A lysine on a surface loop of the target, a pyridoxamine 5'-phosphate oxidase family protein from Ruminococcus sp. YH-rum2234, sits where CDR1, CDR2 and CDR3 of our starting nanobody meet. The site also offers a helical methionine, a loop bearing serine and aspartate, and a nonpolar stretch of strand.

The target sequence: MKEVYEFLKNCGTFYLATEENGQPHVRPFGAVCEFEGKLYIVTNNQKKVYRQMLKNGKVEICGMNNGKWIRVEGTVKEDLRREARVAMMENNTAALSSMYSVDDNLMTVLYFEGGTATIYSFTEEPKVIKM

The starting nanobody, 125 residues long: QVQLVETGGGLVQTGGSLRLSCKASGRTDDINAMGWFRQAPGKERDFVAKISIFKGATTYADSVKGRFTISRDNASNMVYLLMNNLKPEDTAVYYCAALVPIGAPGYKPSEYNYWGQGTQVTVSS

Computed backbone of the complex, before any changes:
Amino acid sequence: MKEVYEFLKNCGTFYLATEENGQPHVRPFGAVCEFEGKLYIVTNNQKKVYRQMLKNGKVEICGMNNGKWIRVEGTVKEDLRREARVAMMENNTAALSSMYSVDDNLMTVLYFEGGTATIYSFTEEPKVIKM
Amino acid sequence: QVQLVETGGGLVQTGGSLRLSCKASGRTDDINAMGWFRQAPGKERDFVAKISIFKGATTYADSVKGRFTISRDNASNMVYLLMNNLKPEDTAVYYCAALVPIGAPGYKPSEYNYWGQGTQVTVSS
Repeated sequence: MKEVYEFLKNCGTFYLATEENGQPHVRPFGAVCEFEGKLYIVTNNQKKVYRQMLKNGKVEICGMNNGKWIRVEGTVKEDLRREARVAMMENNTAALSSMYSVDDNLMTVLYFEGGTATIYSFTEEPKVIKM
Repeated sequence: QVQLVETGGGLVQTGGSLRLSCKASGRTDDINAMGWFRQAPGKERDFVAKISIFKGATTYADSVKGRFTISRDNASNMVYLLMNNLKPEDTAVYYCAALVPIGAPGYKPSEYNYWGQGTQVTVSS
């Protein structure tokens, strides 16, 4: 888990794929945290991506850094607890605090309930990490 | 697939005012913040101001605080930069920019995904 989190953090920007009625949709994401041993992402509850993940939590992340890339596949679920939003904010204060707050009724967090991360390069065998 | 078009630049005397406008069109529902940057000759693009789309929260560079105001009209997808008490040091090409990812701070040009063509602001002595 810590290796997956550190890889995504060091990407800065990574990409999240969701599905709607058989159609994939992809967009950039910029924040991630580890909380209670799980990988968390953040969005806002007015976005299409939020509604897509609530309807079908099967997602994939791709991120690239220093000639390596990661694919994280699994199922996400919303965490409604305030402490989960606080953990995201505290770990990403510089990135989030100018636009969101933990009690704004807009910021929402989701976590991977299990899943598989694979780190690739052009020169070595892929490294598989169970989450 | 977001287009940004700035208007409102021009020549103004020290102490004067201008209002810049930026029209966003295309797939604007992905945007989380809009910003203004400026580039003086021979210099890098510098942060001026940003506004969050969903909360309207504003942030300013220290050099423009109290003089510049960023605002947004949700209905028209317009973002404005009202520049008061202009100084020769404010002379630059001003760029409108759009920030897509949640979790990007929005202070560096490299974080912004879409850019306008720029509008010249010249402040004479």

All structures and binding outcomes here come from computation, and none from measurement. Numbering is sequential along each chain, with no antibody scheme. Each mutant is compared with the parent sequence, the best design up to that point.

We begin with Phe54 to Leu in the binder's CDR2, where the ring lies against target Asn44, Gln46, Lys47 and Leu106. The mutant is strongly disfavored by the calculation, which finds no reliable binding arrangement. A flat ring probably covers these side chains better than a branched group can.

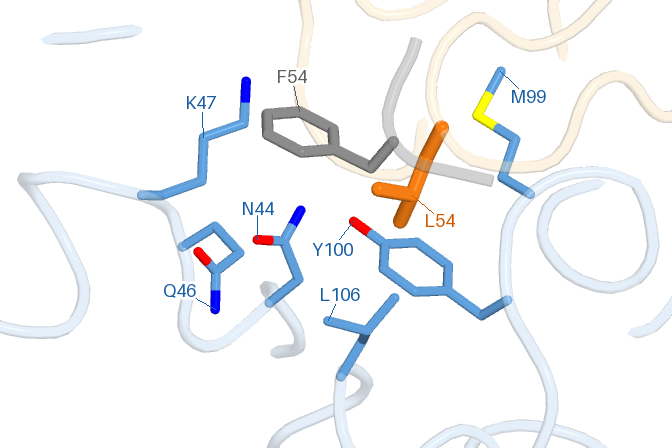
Binder Phe54 to Leu beside target Asn44, Gln46, Lys47 and Leu106, with the old side chain gray, the new one orange and target residues blue. Dashes in these pictures mark polar contacts in a single prediction; the text goes by what most predictions agree on, which may be fewer bonds.

In CDR3, Gly103 to Ser is paired with Pro105 to Lys. The glycine grazes target Gly30, Ala31, Ala95 and Leu96, and the proline rests on target Ala94 and Ala95. The pair comes out far behind in the prediction, with no dependable placement. Either mutation might disturb the loop's shape, and their effects cannot be separated.

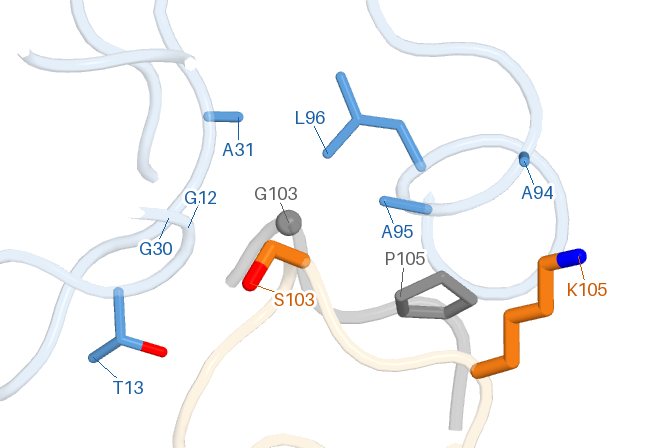
Binder Gly103 to Ser and Pro105 to Lys, near target Gly30, Ala31, Ala94 and Ala95.

Tyr107 to Arg changes a CDR3 residue that only brushes target Ser98. It is predicted to be highly deleterious, leaving the complex uncertain. So faint a contact does not explain this result.

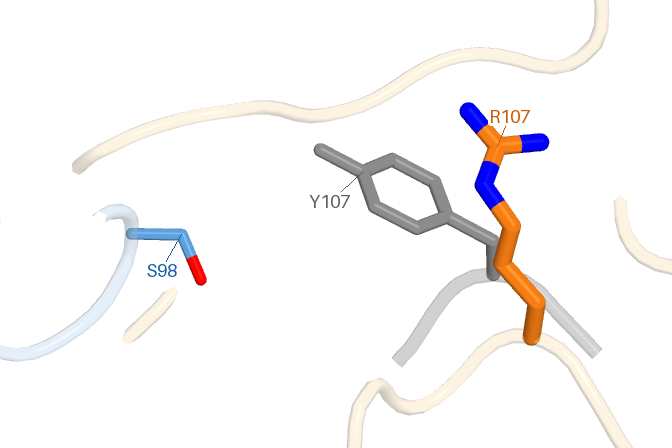
Binder Tyr107 to Arg, beside target Ser98.

Ser52 to Ala in CDR2 comes with Ala104 to Gly in CDR3. The serine sits against target Met99, while the alanine lightly touches target Ala95 and Met99. The calculation favors this mutant, and it becomes the parent sequence. Binder Ala52 stays on the methionine, now joined by binder Ala33, and Gly104 skims target Ala94 and Ala95. Binder Asp30 reaches target Arg27 and binder Lys55 hydrogen-bonds to target Ser101, though losses include the salt bridge from binder Asp29 to target Lys48. Smaller residues may let the interface resettle, but neither mutation can be credited alone.

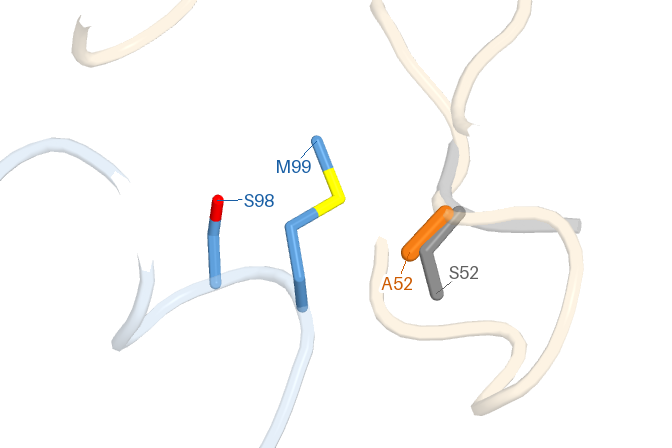
Binder Ser52 to Ala, beside target Ser98 and Met99.

Now consider Lys55 to Ile in CDR2. Besides bonding to target Ser101, the lysine lies along target Met99, Tyr100 and Asp104. The mutant falls far behind in the prediction and cannot be placed with confidence. Isoleucine has no amino group to offer this polar, acidic loop, which is a likely reason.

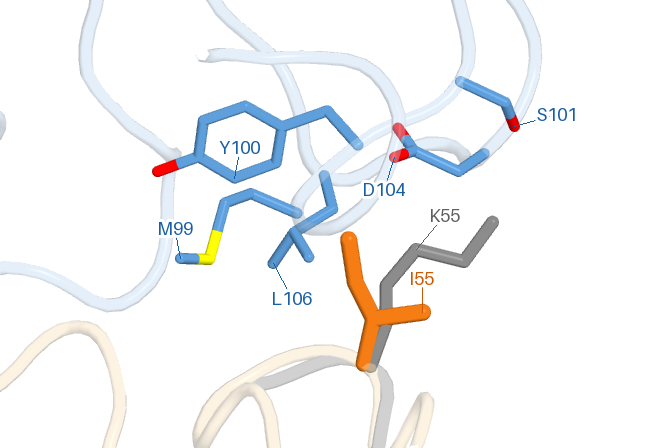
Binder Lys55 to Ile, overlaid on the parent's pose near target Met99, Ser101 and Asp104.

Asp30 to Asn in CDR1 is combined with Ile102 to Phe in CDR3. The aspartate contacts target Arg27 and makes a backbone hydrogen bond with target Lys47. The isoleucine pairs its backbone with that of target Ala31 and nestles among target Ala95, Leu96, Met99 and Tyr100. The combination is heavily disfavored by the calculation, and no convincing complex emerges. The ring may be too bulky, although the lost charge could also matter.

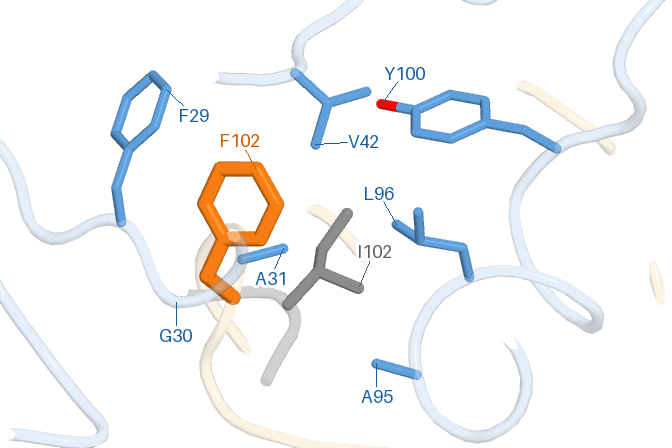
Binder Ile102 to Phe, overlaid on the parent's pose near target Ala31, Ala95, Leu96 and Tyr100.

Pro101 to Ala alters CDR3 where it meets target Thr13, Pro28 and Phe29. This mutation is predicted to be beneficial and is carried forward. Alanine keeps the contacts with target Pro28 and Phe29, and binder Asp29 gains a backbone hydrogen bond with target Lys47. A methyl group seems sufficient for this nonpolar patch, and a freer backbone may ease the fit.

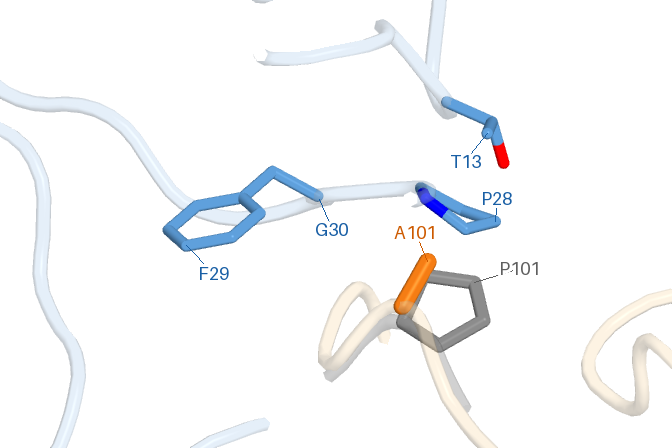
Binder Pro101 to Ala, beside target Thr13, Pro28 and Phe29.

Gly103 to Arg puts a long side chain where CDR3 just skims target Gly30 and Ala95. The prediction is neutral, so the parent sequence keeps glycine. Arginine lies against target Gly12 and Gly30 and hydrogen-bonds to target Thr13, but binder Lys55 loses the salt bridge it makes to target Asp104 in the parent. The gains and losses may cancel.

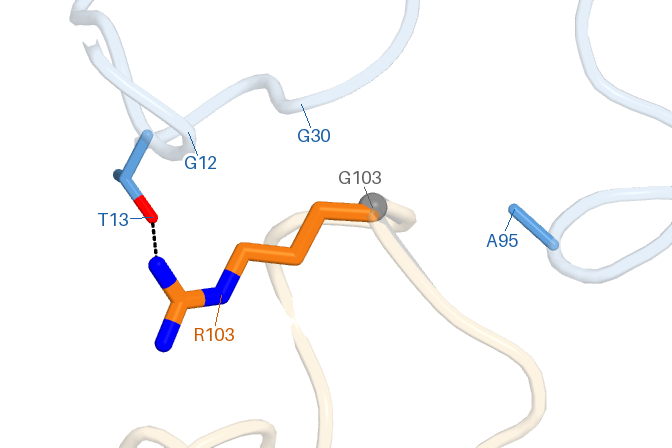
Binder Gly103 to Arg, near target Gly12, Thr13 and Gly30.

Lys55 to Phe replaces the CDR2 residue that engages target Ser101, Asp104 and Leu106. The calculation strongly disfavors it and yields no trustworthy pose. Aromatic surface presumably cannot stand in for a hydrogen bond and a charge pair.

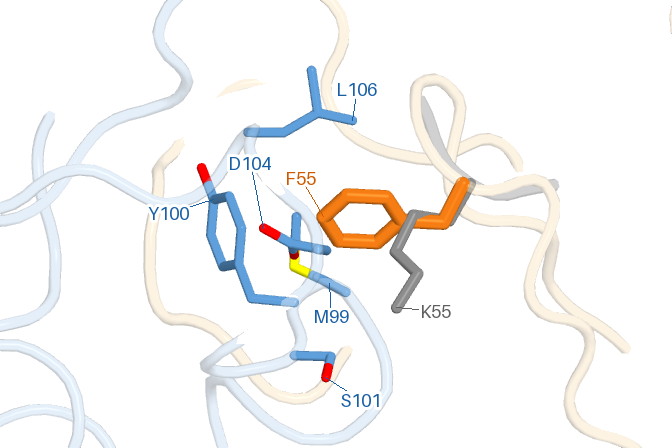
Binder Lys55 to Phe, near target Ser101, Asp104 and Leu106.

In CDR1, Asn32 to Glu changes a hydrogen-bond partner of target Lys47. The mutant comes out about level in the prediction and is not kept. Glutamate forms a salt bridge with that lysine and a hydrogen bond with target Tyr100. Losses elsewhere may offset these, including the contact of binder Ala33 with target Met99 and of binder Ile102 with target Tyr100.

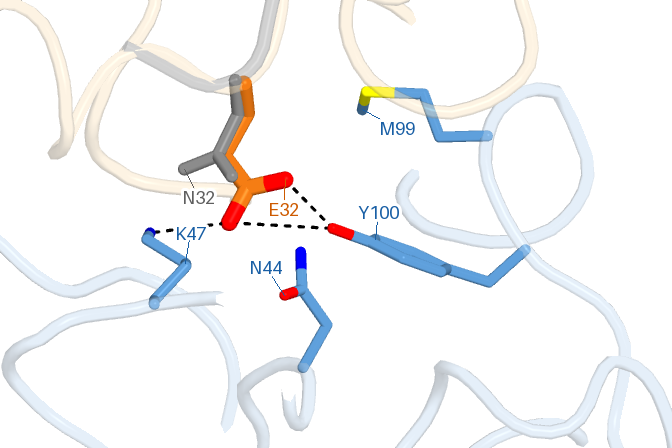
Binder Asn32 to Glu, beside target Lys47 and Tyr100.

Lys55 to Leu exchanges the binder's partner for target Ser101, Asp104 and Leu106. It is predicted to be deleterious. Leucine settles on target Met99 and Tyr100 instead, and this packing apparently does not repay the lost polar bonds.

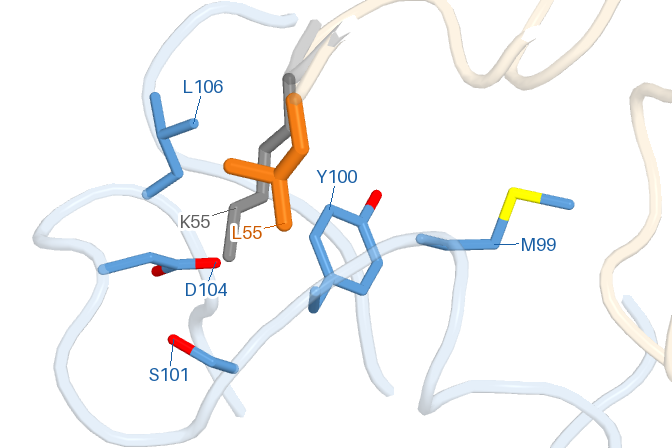
Binder Lys55 to Leu, near target Met99, Tyr100, Ser101 and Asp104.

Arg27 to Leu in CDR1 accompanies Gly104 to Ser in CDR3. Both old residues make only glancing contact, the arginine with target His25 and Val26, the glycine with target Ala94 and Ala95. In the prediction the mutant lands far behind. Binder Leu27 has no consistent partner, Ser104 brushes target Thr13, Gly30, Ala95 and Met99, and binder Lys55 loses its salt bridge. Either mutation could be shifting how the nanobody sits.

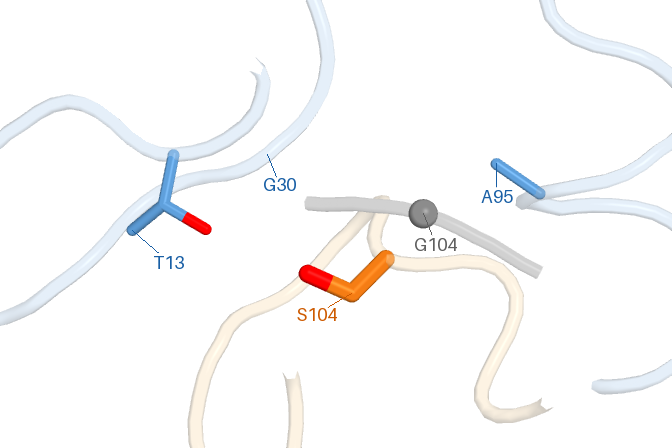
Binder Gly104 to Ser near target Thr13, Gly30 and Ala95, with the parent overlaid on the mutant's pose.

Next, Asp29 to Tyr in CDR1 is joined by Gly103 to Pro in CDR3. The aspartate touches target Lys48 and has a backbone hydrogen bond with target Lys47, while the glycine grazes target Gly30 and Ala95. Together they are predicted to be very deleterious. Tyrosine stays against target Lys48 and proline meets target Gly12, but binder Ile102 loses its backbone bond to target Ala31. Proline may distort the neighboring backbone, though the tyrosine could share the blame.

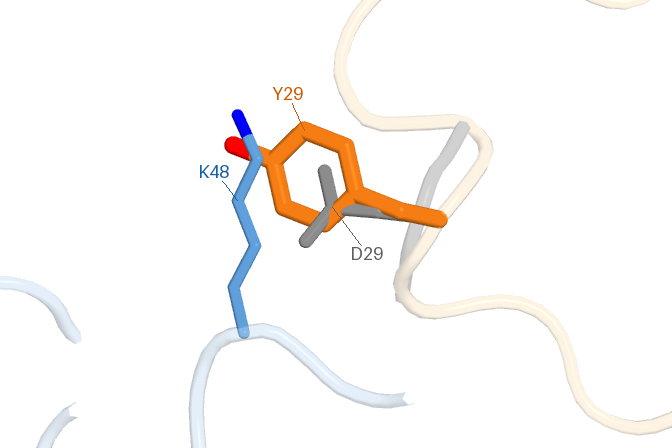
Binder Asp29 to Tyr, beside target Lys48.

Phe54 to Val shrinks the CDR2 side chain covering target Asn44, Gln46 and Lys47. The calculation disfavors it. Valine contacts target Leu106 instead, and the salt bridge of binder Lys55 disappears. Taken with the leucine mutant, this suggests a preference for the ring, though the contacts do not explain why valine fares less badly.

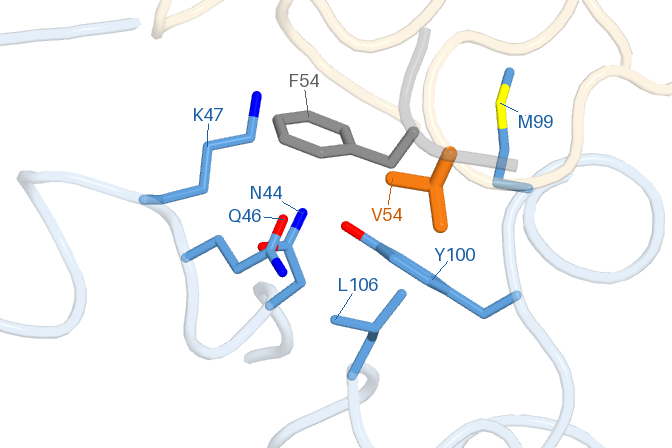
Binder Phe54 to Val, near target Asn44, Gln46, Lys47 and Leu106.

Asn32 to Glu is now paired with Ile102 to Leu. The CDR1 asparagine hydrogen-bonds to target Lys47, and the CDR3 isoleucine bonds to the backbone of target Ala31 while touching target Ala95, Leu96, Met99 and Tyr100. This mutant comes out ahead in the prediction and becomes the parent sequence. Glutamate makes a salt bridge to target Lys47 and a hydrogen bond to target Tyr100. Leucine preserves the backbone bond and rests on target Leu96. Since the glutamate alone is neutral in the same parent, the gain likely comes from leucine, by itself or together with glutamate.

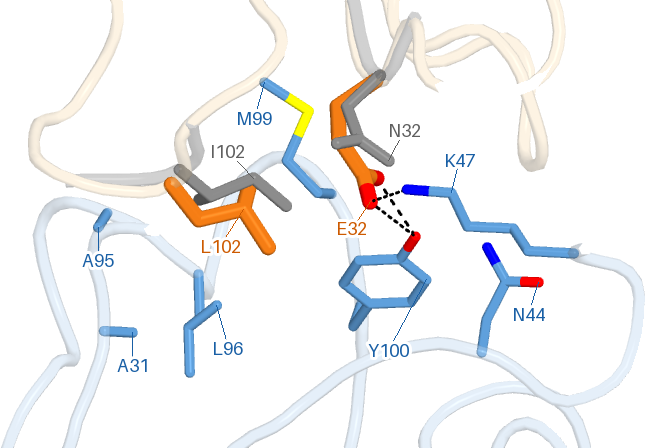
Binder Asn32 to Glu and Ile102 to Leu, near target Ala31, Lys47, Leu96 and Tyr100.

Asp29 to Thr changes the CDR1 residue leaning on target Lys48. The mutation is disfavored by the calculation. Threonine only grazes target Lys47 and Lys48, and binder Lys55 loses its charge pairing with target Asp104. An acidic residue probably suits these target lysines even without a direct salt bridge.

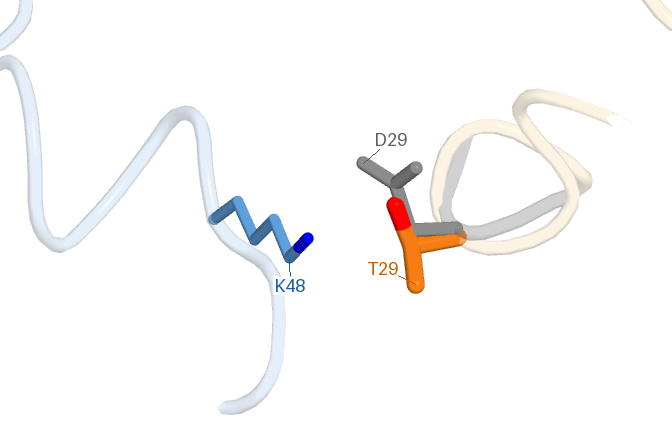
Binder Asp29 to Thr, beside target Lys48.

Asp29 to Gln is combined with Lys55 to Pro, changing the binder's contacts with target Lys48 and with target Ser101, Asp104 and Leu106, respectively. The prediction puts this mutant far behind, without a credible binding arrangement. Removing both charges while constraining the CDR2 backbone is a plausible cause, but each mutation's share is unknown.

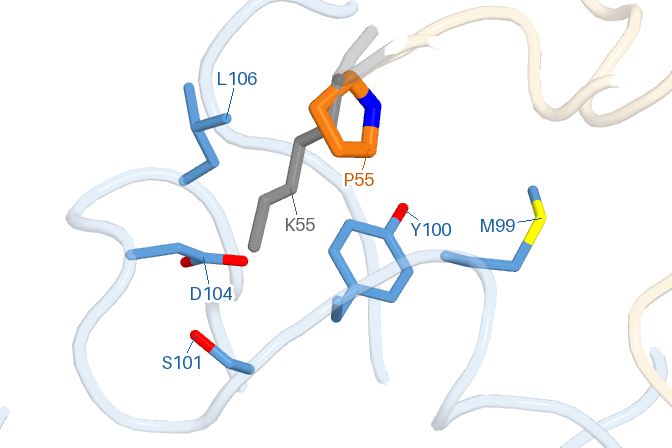
Binder Lys55 to Pro, near target Ser101, Asp104 and Leu106.

The best design overall carries Asn32 to Glu, Ser52 to Ala, Pro101 to Ala, Ile102 to Leu and Ala104 to Gly. It comes out far ahead of the starting nanobody in the prediction, with a confidently modelled interface.

Its sequence: QVQLVETGGGLVQTGGSLRLSCKASGRTDDIEAMGWFRQAPGKERDFVAKIAIFKGATTYADSVKGRFTISRDNASNMVYLLMNNLKPEDTAVYYCAALVALGGPGYKPSEYNYWGQGTQVTVSS

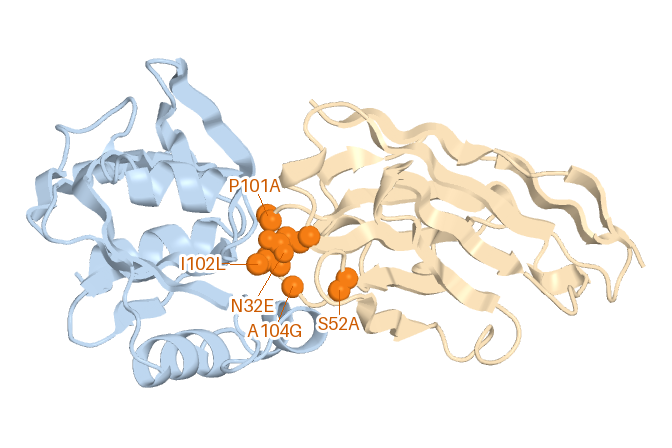
The final complex, with the target pale blue, the binder pale orange and side chains that differ from the start as orange spheres.

What does this target want from a binder? In CDR1, the predictions favor acidic residues facing target Arg27, Lys47 and Lys48: Asp29, the retained Asp30, and Glu32 when accompanied by Leu102. In CDR2 they favor an aromatic ring at 54, across target Asn44, Gln46 and Lys47, and lysine at 55 for target Ser101 and Asp104. In CDR3 they favor alanine at 101 against target Pro28 and Phe29, and leucine at 102 against target Leu96, with its backbone bonded to target Ala31. Small residues at binder positions 52 and 104, near target Met99 and Ala95, are favored as a pair.

The predictions argue against leucine or valine at binder position 54, nonpolar residues at 55, threonine at 29 and arginine at 107. Phenylalanine at 102, proline at 103, serine at 104 and lysine at 105 also call for caution, although each appears only alongside another mutation.